User: What chemical problem does this site on the DUF5615 domain-containing protein from a Chloroflexota bacterium pose? Its sequence is: MNIFVDENVPLQIVALLRAEGYQVEYVMRQVEDRIILENAYKQRALLITSDKDFERLVLDERKPTAGILLLRVSRTIPIRDRAKILVDVLKHRKNELQGAFTTLTEAIIDIRRPLP

My starting point is a 65-residue minibinder: SFDAMSHGEKVAYVRERSKSVIDRHEAALRAVANSPNPSEEAFNRVYDGFAAEQEIIKSQLDQLH

This is the structural model for those sequences.
């Protein structure tokens, strides 16, 4: 599984994902969100971000995606525990993330799929 | 100094520094995982050891918006 992580996600999470064996590209937002989404799709990469602007692009504008995970786990939870929640989802819910817009909090996983 | 750099130089600097922090943090996490005594305390020391550098990078990223 290829993963893109944008700059709004802490670098410690990127480091942990790589240590877990994921192929992760760290993306600085020096290009428009539209281009970031397009590049992730070309690589068949899951895009992990804390930026809600991707919701409009995928759900409203129906831009193609290999999947987006919106990381909304509370910052009051230690970084290592936030990363463990993310890794657990990647390990056990991988097939559900494909092509979906997923919002992840410490309490819930909300998986939304655009209609064909 | 960072403040004296052009915007393009700042972007390149932060990209390179971010890559370095990620690579070093990953290596440190793997070293703890492969050690004889991988404890929660050892992992916390790794996270704590990169926290200040992460805050500097975050501040620099915020300046680029």
């Amino acid at each position: 599984m290829n993963i893109f992580v944008d700059e709004n996600v802490p670098l410690q999470i990127v480091a942990l994902l790589r240590a877990e064996g994921y192929q992760v590209e760290y993306v600085m937002r020096q290009v428009e969100d539209r281009i970031i989404l397009e590049n992730a799709y070309k690589q068949r990469a899951l895009l992990i971000t804390s930026d809600k602007d991707f919701e409009r692009l995928v759900l409203d504008e129906r831009k193609p995606t290999a999947g987006i995970l919106l990381l909304r786990v509370s910052r009051t939870i230690p970084i290592r525990d936030r990363a463990k929640i993310l890794v657990d989802v990647l390990k056990h819910r991988k097939n559900e993330l494909q092509g979906a817009f997923t919002t992840l909090t410490e309490a819930i996983i909300d998986i939304r799929r655009p209609l064909p | 100094s960072f403040d004296a750099m052009s915007h393009g130089e700042k972007v390149a600097y932060v990209r390179e520094r971010s890559k370095s922090v990620i690579d070093r943090h990953e290596a440190a996490l793997r070293a703890v995982a492969n050690s004889p005594n991988p404890s929660e305390e050892a992992f916390n020391r790794v996270y704590d050891g990169f926290a200040a550098e992460q805050e500097i990078i975050k501040s620099q990223l915020d300046q680029l918006h």

Advisor: The target mixes nonpolar helical surface, including L11, V14, A15, L16 and A19, with charged residues such as E7, R18 and R80. The binder's two helices must cover the former while accommodating the latter. All structures and outcomes here are computed, with each replacement's effect inferred from a predicted interface rather than measured. Each round changes one binder residue in the incumbent, the best design so far.

User: If we introduce I22→F, should we expect the binder to improve?

Advisor: No, expect a large decline. Binder I22, in the first helix, nestles among target L11, V14, A15, R18 and Y26. With phenylalanine, no reliable complex is predicted. A rigid ring probably fits this space poorly.

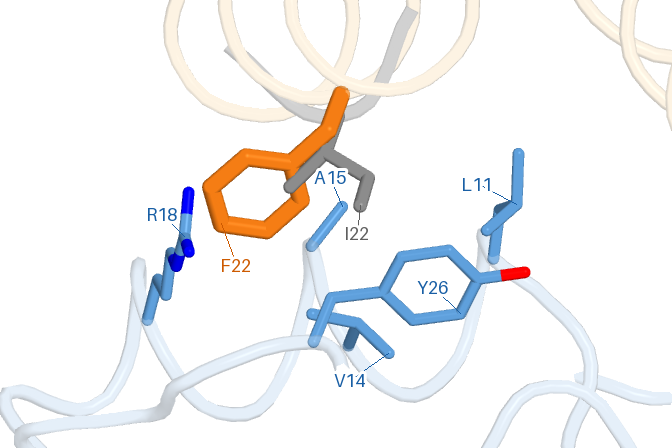
I22→F beside target L11, V14, A15, R18 and Y26, with the old side chain gray, the new one orange and target residues blue. Each close-up shows one of several predicted models, with close polar atoms joined by dashes; a bond that most other predictions lack is treated as absent in the text.

User: Is binding preserved in the L61→G variant?

Advisor: Yes, predicted binding is essentially preserved. Binder L61, late in the second helix, rests against target E7 and M28, whereas glycine only grazes E7. The leucine's contacts seem dispensable, but with no gain, the incumbent stays.

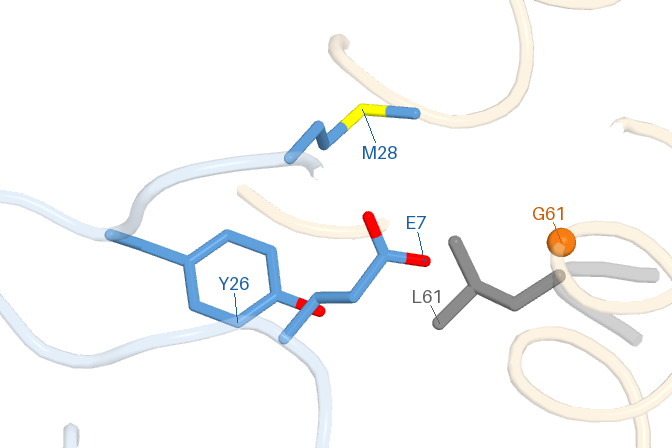
L61→G with target E7, Y26 and M28.

User: Does E26→Q raise, lower or preserve binding?

Advisor: It sharply lowers predicted binding. Binder E26 lies along target A15, R18 and A19 from the first helix, and the variant finds no dependable placement. Glutamine keeps the shape but loses the charge, so attraction to R18 may matter even without a modelled salt bridge.

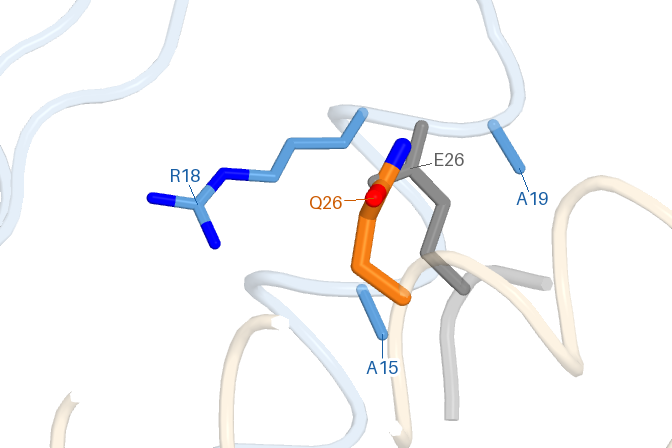
E26→Q with target A15, R18 and A19.

User: Where does Y47→R belong: stronger binder, weaker binder or no change?

Advisor: A much weaker binder, by prediction. Binder Y47, in the second helix, presses against target Q12, I79 and R80. Arginine leaves the docking uncertain, plausibly because it removes the aromatic surface and brings positive charge near R80.

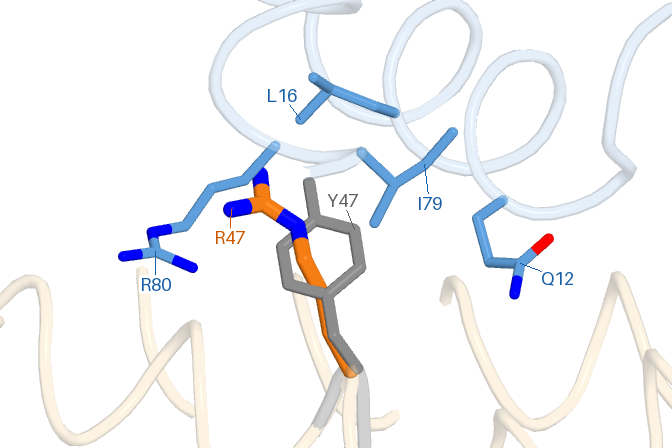
Y47→R with target Q12, L16, I79 and R80.

User: Can I order E40→F without worrying about losing binding?

Advisor: No, expect binding to drop steeply. Binder E40, early in the second helix, forms a salt bridge with target R80. Phenylalanine cannot supply that pairing, which may explain why no convincing complex emerges.

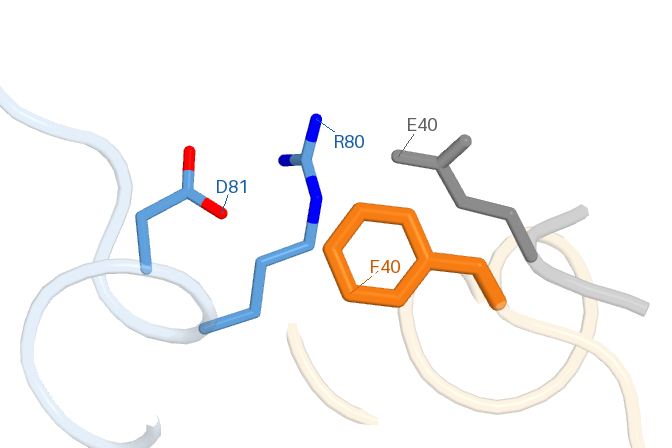
E40→F with target R80 and D81.

User: Should we expect an improvement from Y47→N?

Advisor: No, expect a large decline. The tyrosine's packing against target Q12, I79 and R80 gives way to an unresolved arrangement. Asparagine is small and neutral, so its shared fate with arginine suggests that losing the ring is itself costly.

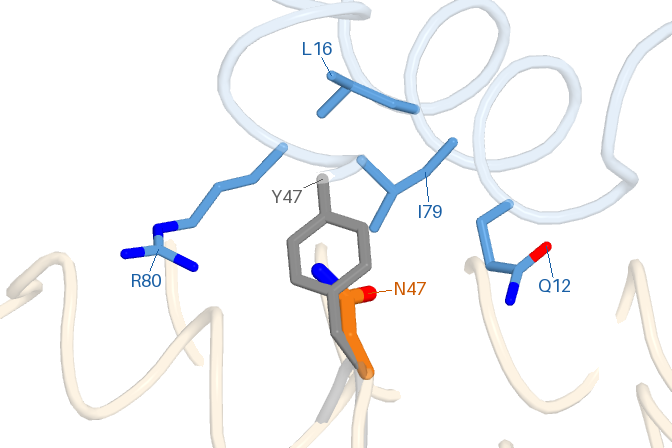
Y47→N with target Q12, L16, I79 and R80.

User: Is binding preserved with L61→F?

Advisor: No, predicted binding is greatly reduced. Leucine sits against target E7 and M28, while phenylalanine yields no trustworthy pose. Since glycine is tolerated, accommodating the ring is a likelier problem than losing the leucine.

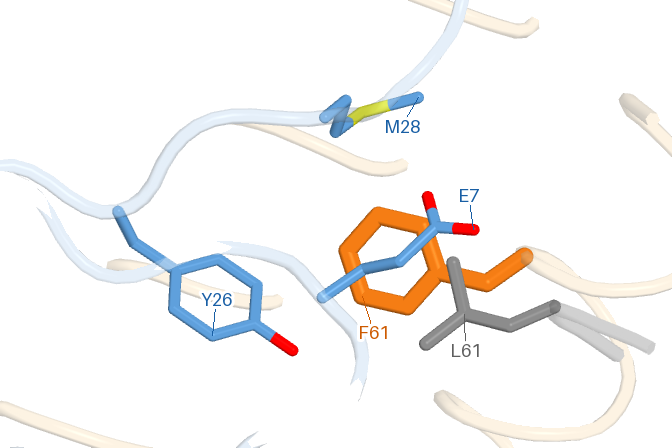
L61→F with target E7, Y26 and M28.

User: Does H25→M raise, lower or preserve binding?

Advisor: It greatly raises predicted binding, and this variant becomes the incumbent. At position 25 in the binder's first helix, both side chains touch target Q12 and A15. Elsewhere, binder E26 loses target A15 and binder L61 loses target M28. These contacts don't explain the gain, though flexible, nonpolar methionine may settle against A15 better than a polar ring does.

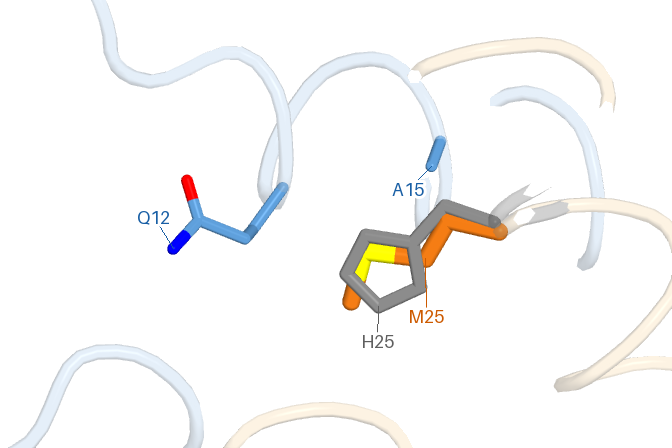
H25→M with target Q12 and A15.

User: Is L61→Y a stronger binder, a weaker binder or no change?

Advisor: A weaker binder, as modelled. The incumbent's leucine touches target E7, but with tyrosine the binder shifts, and the ring meets target T105, E106, A107 and I108, hydrogen bonding to E106. Binder V11, E40 and N44 lose their links to target Q30, K84 and R80, respectively. The new contacts apparently fail to compensate.

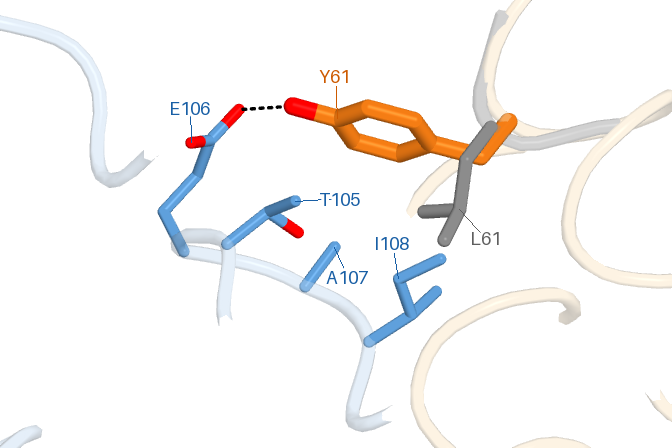
L61→Y with target T105, E106, A107 and I108.

User: Can I order Q54→K without risking binding?

Advisor: No, a severe drop is predicted. From the second helix, binder Q54 packs against target L11 and Q12 and hydrogen bonds to the backbone of L11. Lysine gives no credible docking, perhaps because a charged amine substitutes poorly for a neutral amide in close quarters.

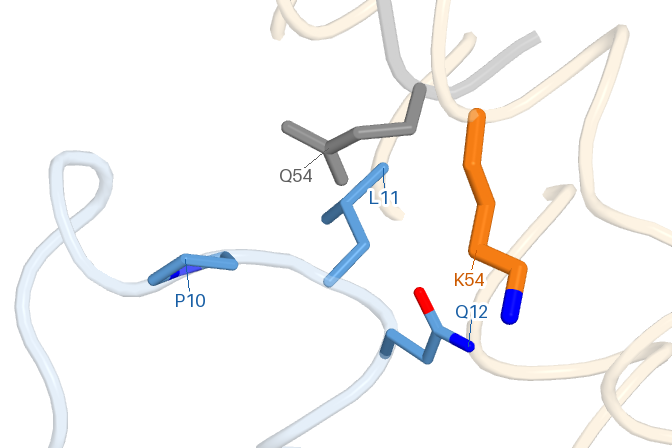
Q54→K with target P10, L11 and Q12.

User: If we introduce I22→G, should we expect improvement?

Advisor: No, expect a large decline. The incumbent's isoleucine contacts target L11, V14, R18 and Y26, and without it the pose is in doubt. Glycine would leave a gap and can destabilize helices. Together with phenylalanine, this suggests a need for a closely fitting aliphatic side chain.

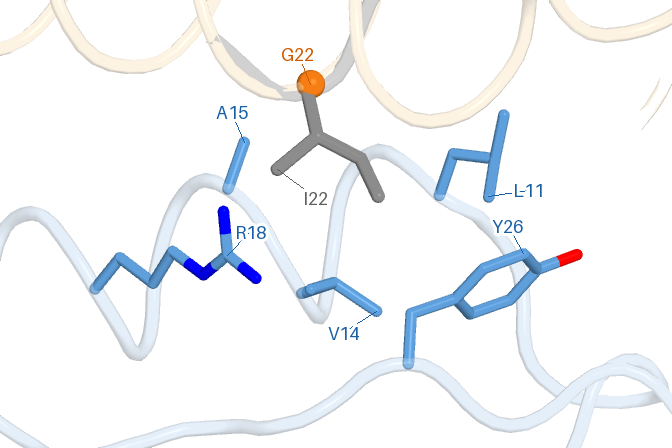
I22→G with target L11, V14, A15, R18 and Y26.

User: Does the I57→W variant preserve binding?

Advisor: No, predicted binding is much reduced. Binder I57, in the second helix, leans on target L11. Tryptophan produces no well-defined complex, possibly because its bulk crowds the other binder side chains around that leucine.

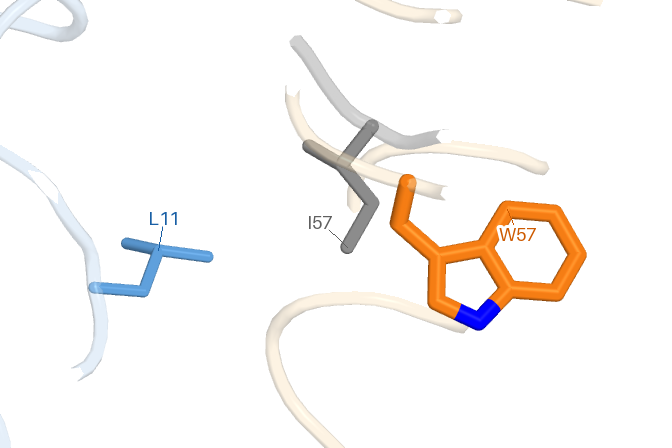
I57→W with target L11.

User: Does L29→E raise, lower or preserve binding?

Advisor: It lowers predicted binding substantially. Binder L29, in the first helix, covers target A15, L16 and A19, and glutamate leaves no secure pose. Burying a carboxylate against this nonpolar patch would probably cost hydration with little in return.

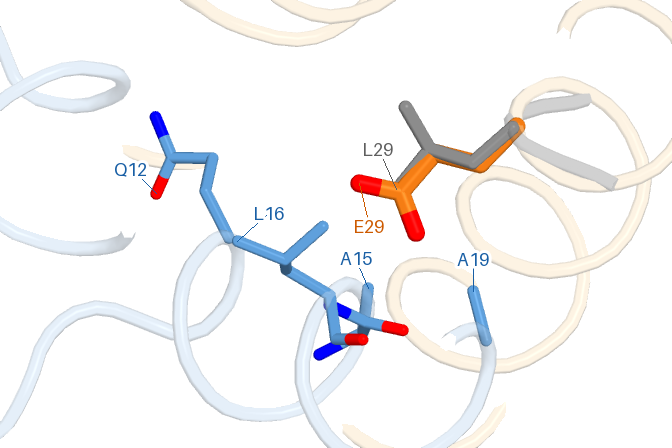
L29→E with target Q12, A15, L16 and A19.

User: Which bin suits E26→I: stronger, weaker or unchanged?

Advisor: Much weaker, by prediction. The incumbent's glutamate touches target R18 and A19, while isoleucine touches A15 and R18. Binder I22 gains target A15, but binder D23 loses its salt bridge to target R18, and binder L29 loses target A15 and L16. Branched bulk may disturb these neighbours, and, as with glutamine, the negative charge is gone.

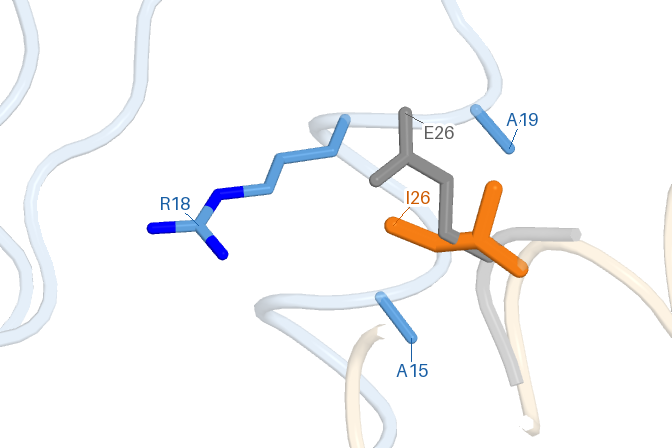
E26→I with target A15, R18 and A19.

User: Can I order E26→R without worrying about binding?

Advisor: No, expect a steep drop. Glutamate's contacts with target R18 and A19 give way to an unreliable placement. Arginine could repel R18, and the losses with glutamine, isoleucine and arginine all fit a preference for an acid here.

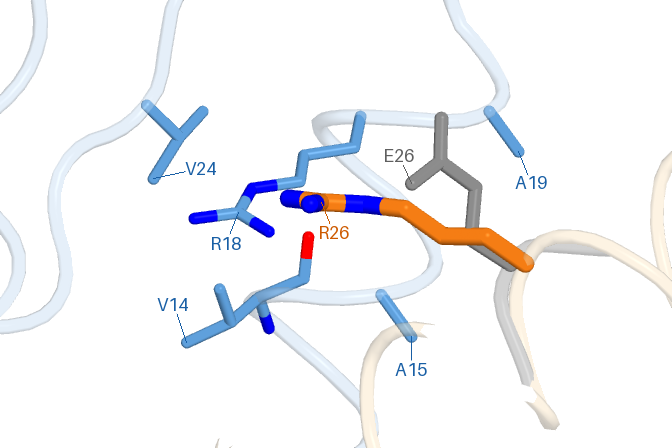
E26→R with target V14, A15, R18, A19 and V24.

User: If we introduce K19→E, should the binder improve?

Advisor: Yes, improvement is expected, and the incumbent now carries H25→M/K19→E. Binder K19, in the first helix, has no lasting target contact, whereas glutamate forms a salt bridge with target R18. That pairing likely drives the gain. Meanwhile, binder I22 and L61 regain target A15 and M28, and binder S18, E40 and Q54 lose contacts with target L11, K84 and Q12, respectively.

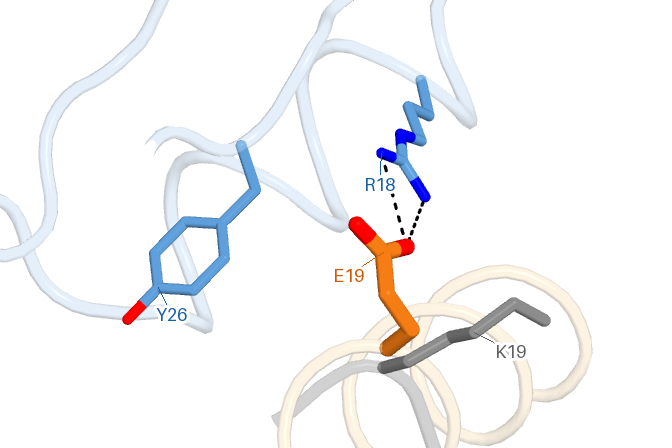
K19→E with target R18 and Y26.

User: Is binding preserved with L61→W?

Advisor: No, predicted binding is reduced. Tryptophan keeps leucine's contacts with target E7 and M28 and adds R29. However, binder V11 and V21 lose target Q30 and L11, and binder H65 loses its hydrogen bond to target E7. As with the other aromatics here, the ring seems to unsettle the wider fit.

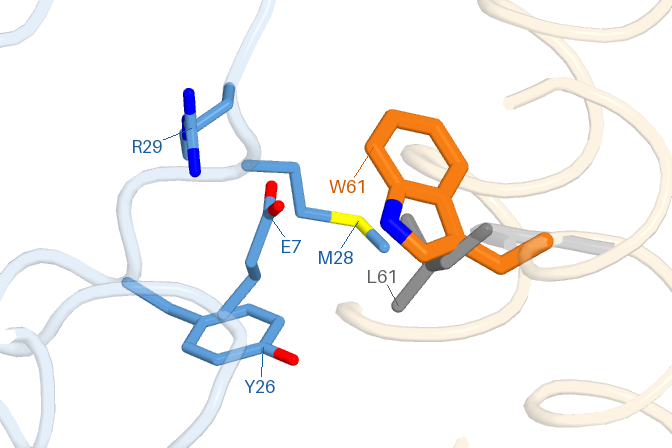
L61→W with target E7, Y26, M28 and R29.

User: Does V21→M raise, lower or preserve binding?

Advisor: It raises predicted binding and joins the incumbent. Binder V21, in the first helix, touches only target L11, while methionine also reaches Q12. Binder S18 regains target L11, binder Y47 gains a backbone hydrogen bond with target Q12, and binder Q54 switches its hydrogen bond with Q12 to that residue's backbone. Binder L61 loses target E7. The longer side chain plausibly improves the fit around L11 and Q12.

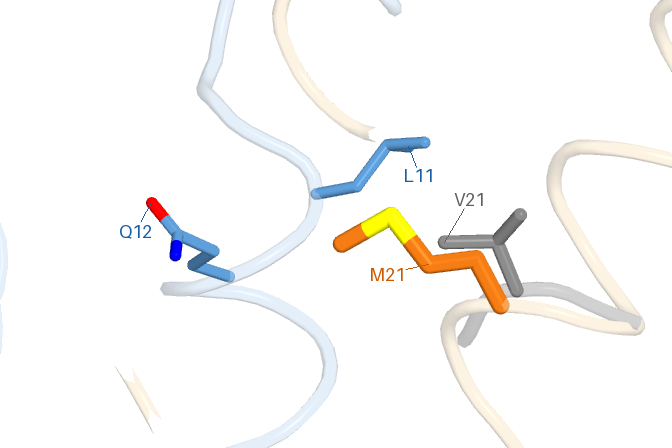
V21→M with target L11 and Q12.

User: Which design comes out best, and what does this target want?

Advisor: The best carries K19→E/V21→M/H25→M, with a confidently modelled interface and far better predicted binding than the start: SFDAMSHGEKVAYVRERSESMIDRMEAALRAVANSPNPSEEAFNRVYDGFAAEQEIIKSQLDQLH

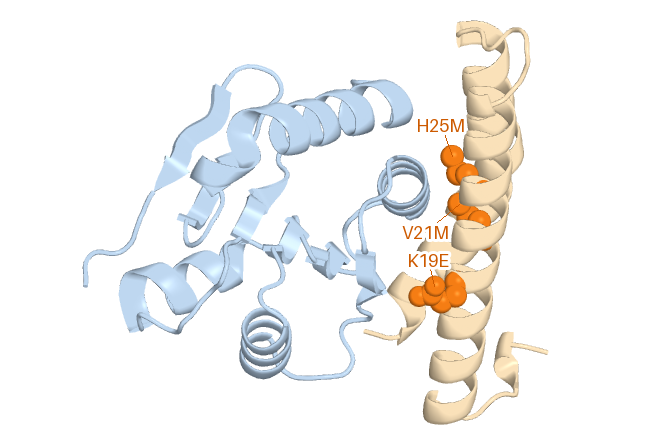
The final complex, with the target pale blue, the binder pale orange and side chains that differ from the start as orange spheres.

The predictions favor well-fitted nonpolar side chains over the target's L11-to-A19 helix: isoleucine at binder positions 22 and 57, leucine at 29, and flexible methionines at 21 and 25. They also favor binder Y47's ring against target I79 and R80, and binder Q54's neutral amide at the target's L11 and Q12 backbone.

Around the target's arginines, they favor acids: binder E19 and E26 near R18, alongside the untested D23, and binder E40 opposite R80.

They disfavor removing the charge at binder 26 or 40, introducing glutamate at 29 or lysine at 54, and stripping the side chain from 22 or the ring from 47. Binder position 61 tolerates glycine, but the aromatics tried at 22, 57 and 61 all weaken predicted binding, even where they reach additional target residues.